User: The target is a DUF5678 domain-containing protein from the Asgard group: MSVLIKNVKKELYARFKAKAAMKGLKLSEAFEEAMIKWINEDSPQTEEDKERALNNATLRRIRAELIKEHENEWVVISSGKLIGIYTDRERAIKAIRENNLEGKCNIVTPVKPLRRKVSIRYRRKE

The starting design is a 71-residue minibinder: SNEDENLSEEEILELVEIAKELLKNEGVDIYYSKDNKAVVFERRGDEGGPIYVKMMKPSKFKEFLEKKLSQ

Predicted complex (target, then binder):
Amino acid sequence: MSVLIKNVKKELYARFKAKAAMKGLKLSEAFEEAMIKWINEDSPQTEEDKERALNNATLRRIRAELIKEHENEWVVISSGKLIGIYTDRERAIKAIRENNLEGKCNIVTPVKPLRRKVSIRYRRKE
Amino acid sequence: SNEDENLSEEEILELVEIAKELLKNEGVDIYYSKDNKAVVFERRGDEGGPIYVKMMKPSKFKEFLEKKLSQ
């Protein structure tokens, strides 16, 4: 199928073509990829990706304080907001129901230090 | 809801087993929580990282499975 699109901004089209070349795509393939992404915007999968990004951002922002104040407790984050801090996993899972968070992609995580990457390096006696 | 009350625990557990097989390569743990009367989907990140949790009432879980099986 062939189409003609007029009045596209020159700089924008040049950038689009450059990106297609960098990805090794024919221009038609790049247009198809872009159209698929645009059509699928706000799909259930895309919404979960947005939820995860919001929740991860909140966790990163508050983690240092959580580790200082609530080590080994359980935190629930939903829609980018801290819902609560709980003494055990079962209470954290129950909080999803109690706060009407069914159908959402929630973080439920114990508060632990970020020792994994650094601990691996320092645990080796070299 | 009345639809959730119409599903027996045995029926829900059968649906959970179907979902486990259908999604076995998705890296998700699926179980029924009796205390919460809900099916729980858990996806783990790296060790010590966050757990991603989605919870569905049994009627919504059945709808979800029916859609998956019809695709």

Where do they meet?

Model: The binder's strand around Y52 to M55 pairs with the target's backbone from G103 to V108. Beside it, a target helix presents nonpolar I93 and I96 between R89 and R97, while target E48, R52 and N56 surround binder Y52 and K54. All structures and binding changes here are computed by a model that scores predicted interfaces, not measured.

User: What does D46Q do in the binder?

Model: The score is essentially unchanged. In its loop, D46 only grazes target R116, and glutamine finds no lasting partner, so that charge seems dispensable. The starting design stays.

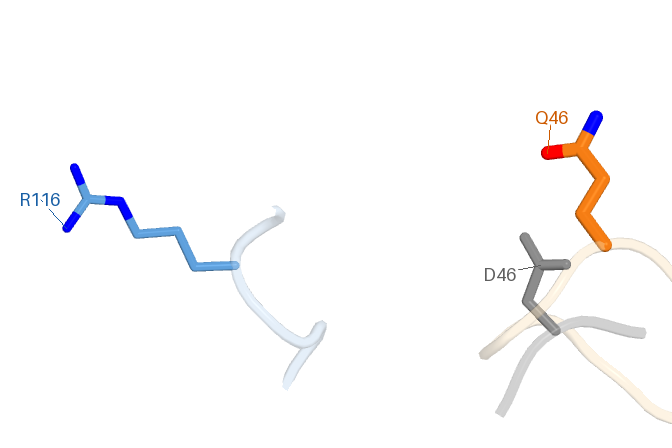
D46Q near target R116, with the old side chain gray, the new one orange and target residues blue. Dashes in these pictures mark polar contacts in a single prediction; only those that persist from model to model count as bonds in the text.

User: And Y31S?

Model: That is a predicted loss. Y31, on the first strand, lightly brushes target R89 and I93, and with serine the model cannot place the binder confidently. The ring may support the binder's fold or the edge of the interface, so it stays.

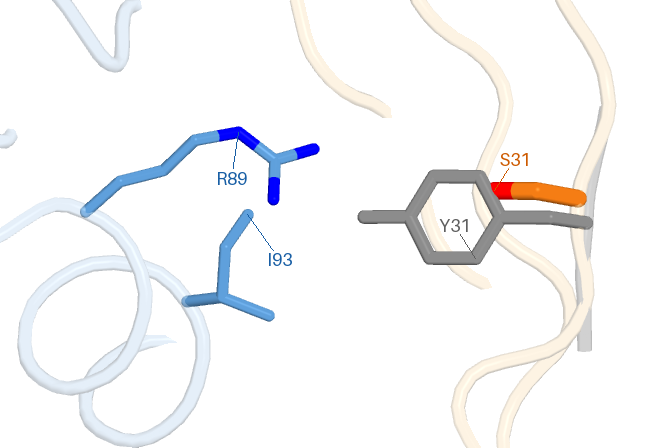
Y31S with target R89 and I93.

User: How about E47V?

Model: It makes no real difference to the score. The loop glutamate has no consistent partner and valine merely skims target R115, so the replacement is not kept.

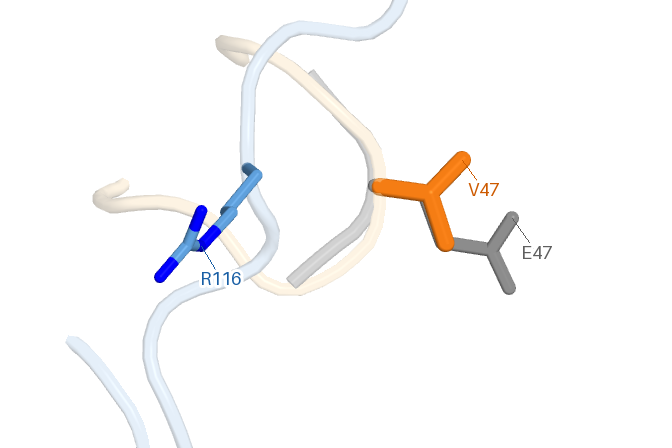
E47V with target R116.

User: What happens with I51N?

Model: This mutant is superior by the score and becomes the best design so far. Just before the pairing strand, both residues make a backbone hydrogen bond with target V108. Neighboring binder Y52 adds a hydrogen bond to the target's R52 backbone and contact with N106, so asparagine may help the strand settle.

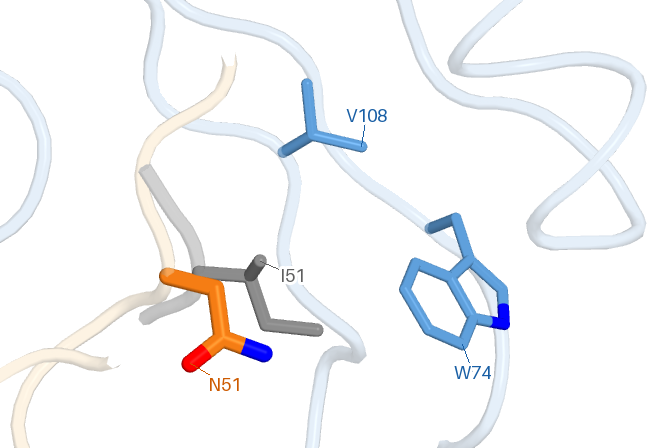
I51N with target W74 and V108.

User: Does F41L matter?

Model: It scores level with the best design so far and is set aside. Neither side chain at this second-strand position engages the target consistently.

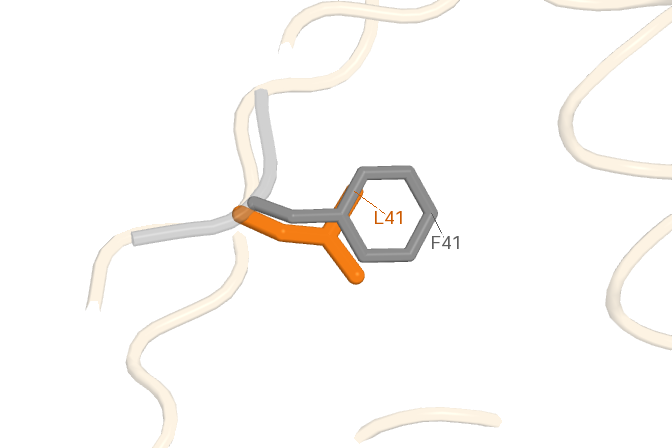
F41L, with no target residue close enough to draw.

User: What about K57L?

Model: It brings a predicted gain and is carried forward. K57, just past the pairing strand, hardly reaches target E102, whereas leucine rests against both E102 and R97. It probably covers their nonpolar stems while removing a positive charge near R97. Binder N36 now bonds to R97 through its backbone, and binder R43 lies near the like-charged target R52.

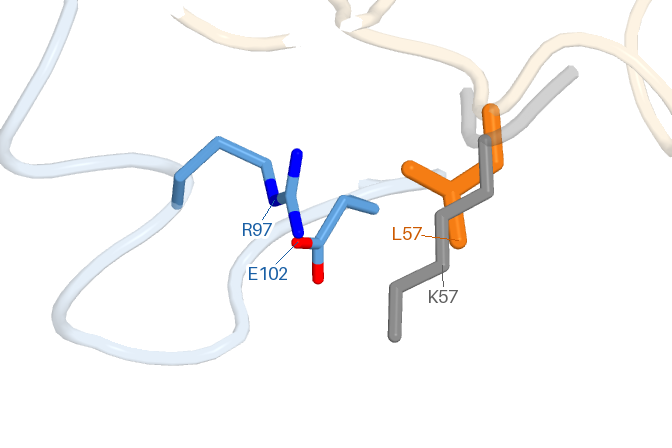
K57L with target R97 and E102.

User: And S33K?

Model: The predicted loss is large, so serine stays. S33, on the first strand, has no regular target contact. Lysine forms a salt bridge with target E90 and leans on I93, but a backbone hydrogen bond from binder N51 to target T109 disappears. The longer side chain may shift how the binder sits.

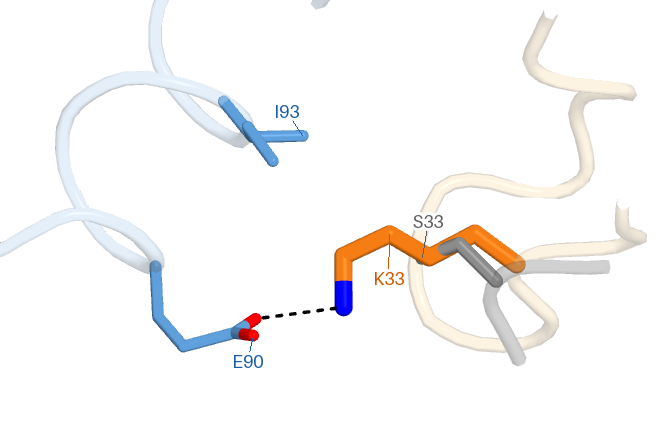
S33K with target E90 and I93.

User: What does D46E give?

Model: No appreciable change in the score, and it is not adopted. Neither acid holds on to the target, which fits the indifference to glutamine here.

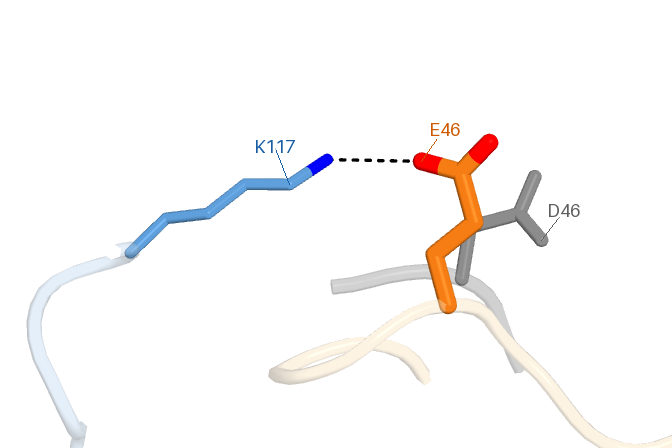
D46E with target K117.

User: What if S33K, K54N and L69K come together?

Model: The mutant is far inferior by the score and is dropped. K33 again pairs with target E90. N54 gives up lysine's salt bridge to target E48 for hydrogen bonds to the G103 and K104 backbone, while helical position 69 stays off the interface. Binder N51, Y52 and L57 also lose contacts. S33K is costly alone, so the others' effects are unclear.

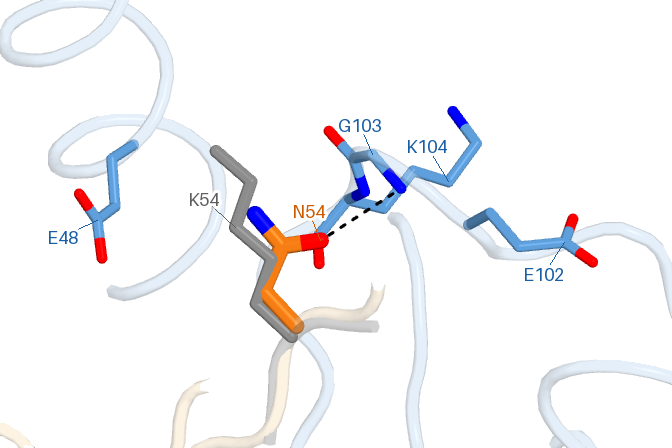
K54N with target E48, E102, G103 and K104.

User: How does N36L fare?

Model: It is inferior by the score, so asparagine remains. In this loop, leucine keeps the backbone hydrogen bond and contact with target R97 and adds contact with K94. However, hydrogen bonds from binder Y31 to target R89 and binder N51 to target T109 vanish. Asparagine may better suit the loop's shape.

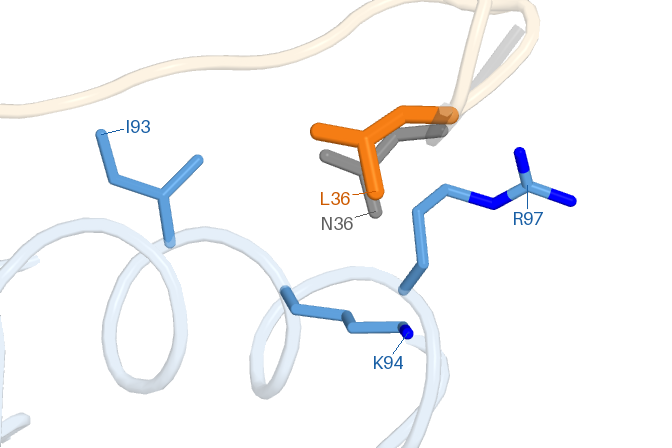
N36L with target I93, K94 and R97.

User: And M55T?

Model: A large predicted loss rules it out. Methionine lies against target I96 and R97, but threonine reaches only I96, although the backbone bond with G103 survives. Binder N36 and Y52 lose contacts too. A short, branched side chain probably underfills the space.

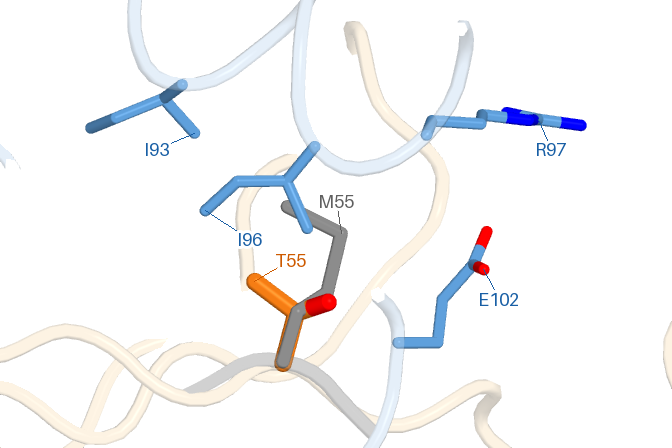
M55T with target I93, I96, R97 and E102.

User: What about S33K, V40L and K54N combined?

Model: They give a predicted loss and are not kept. K33 bridges to target E90, and both it and L40 meet I93, which V40 does not. N54 loses the E48 salt bridge and only skims target K104 to N106. The loss is milder than with S33K alone, but neither companion can be credited separately.

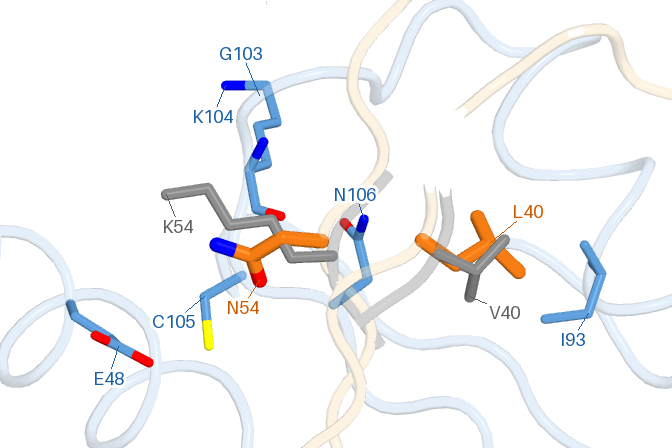
K54N and V40L with target E48, I93 and G103 to N106.

User: And N2P, V40L and S59A?

Model: Superior by the score, this mutant becomes the best design so far. The longer leucine reaches from the second strand to target I93, a nonpolar match, though binder N36 no longer rests against target R97. Position 2 in a loop and position 59 in a helix make no lasting target contact. L40 is a plausible contributor, but it is not tested alone.

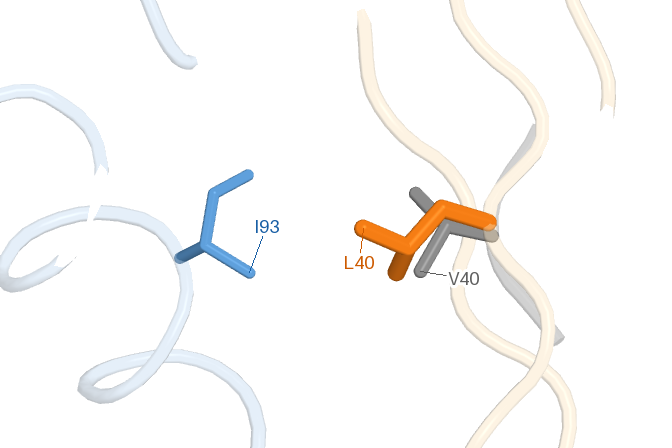
V40L with target I93.

User: What does K54Y do?

Model: The model predicts a loss, so lysine stays. Tyrosine lies along target E48, K104 and C105, but turns the E48 salt bridge into a hydrogen bond. Binder N51 and Y52 each lose a hydrogen bond, and binder D35 nears the like-charged target E90. Charge pairing appears more useful here than bulk.

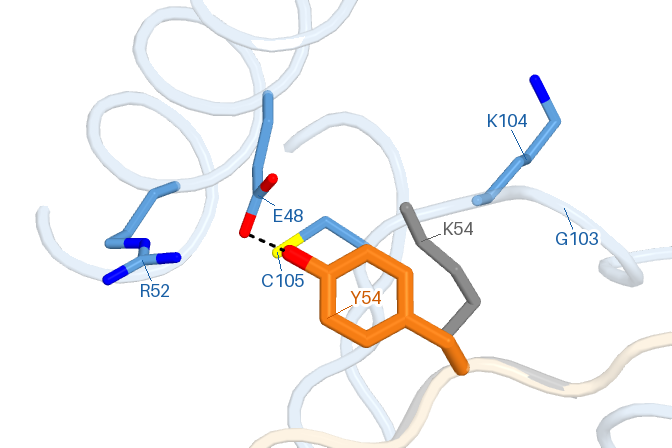
K54Y with target E48, R52 and G103 to C105.

User: How about M55Q?

Model: By the score it is far inferior, and it is discarded. Glutamine keeps the target's I96 and G103 contacts and bonds to the I93 backbone, but loses methionine's contact with R97 and E102. Together with threonine, this suggests the spot needs both reach and nonpolar character.

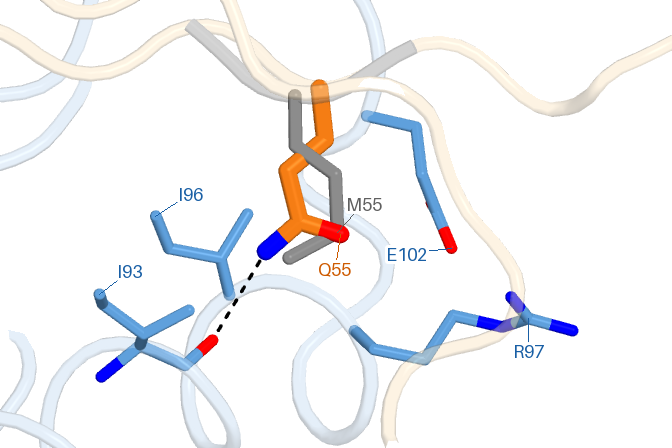
M55Q with target I93, I96, R97 and E102.

User: And L40Y, E42A and K54Y together?

Model: The result is a predicted loss, leaving the best design so far in place. Y40 adds contact with target I96 and a hydrogen bond to the I93 backbone. However, A42 on the second strand loses the salt bridge to target R89, and Y54 loses the one to E48. K54Y is already unfavorable alone, so the other two cannot be judged individually.

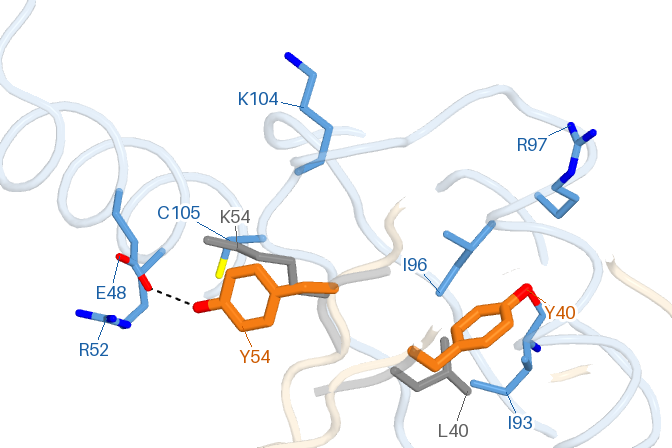
K54Y and L40Y with target E48, R52, I93, I96, R97, K104 and C105.

User: Which design is best overall?

Model: The one carrying N2P, V40L, I51N, K57L and S59A, a large predicted gain over the start with a confidently modelled interface: SPEDENLSEEEILELVEIAKELLKNEGVDIYYSKDNKAVLFERRGDEGGPNYVKMMLPAKFKEFLEKKLSQ

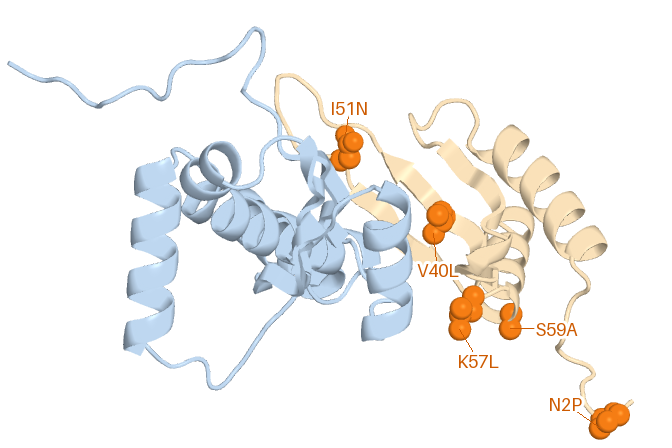
The final complex, with the target pale blue, the binder pale orange and the side chains that differ from the start as orange spheres.

User: So what does this target want from a binder?

Model: The predictions favor a strand whose backbone pairs with target V108, N106 and G103 through binder positions 51, 53 and 55, with asparagine preferred over isoleucine at 51. Binder P50, Y52 and V53 supply nonpolar and aromatic contact with target L59, I107 and I96, though none is varied.

Along the target's I93, I96 and R97 patch, they favor nonpolar side chains with reach: methionine at 55, leucine at 57 and possibly leucine at 40. Around it, they favor keeping binder Y31 and N36, a positive K54 facing target E48 and, less certainly, a negative E42 facing target R89.

They argue against short or polar residues at 55, lysine at 33, serine at 31, leucine at 36 and tyrosine at 54, while the replacements tried at 41, 46 and 47 matter little. A new contact can accompany a predicted loss, so each must be weighed against what the rest of the interface gives up.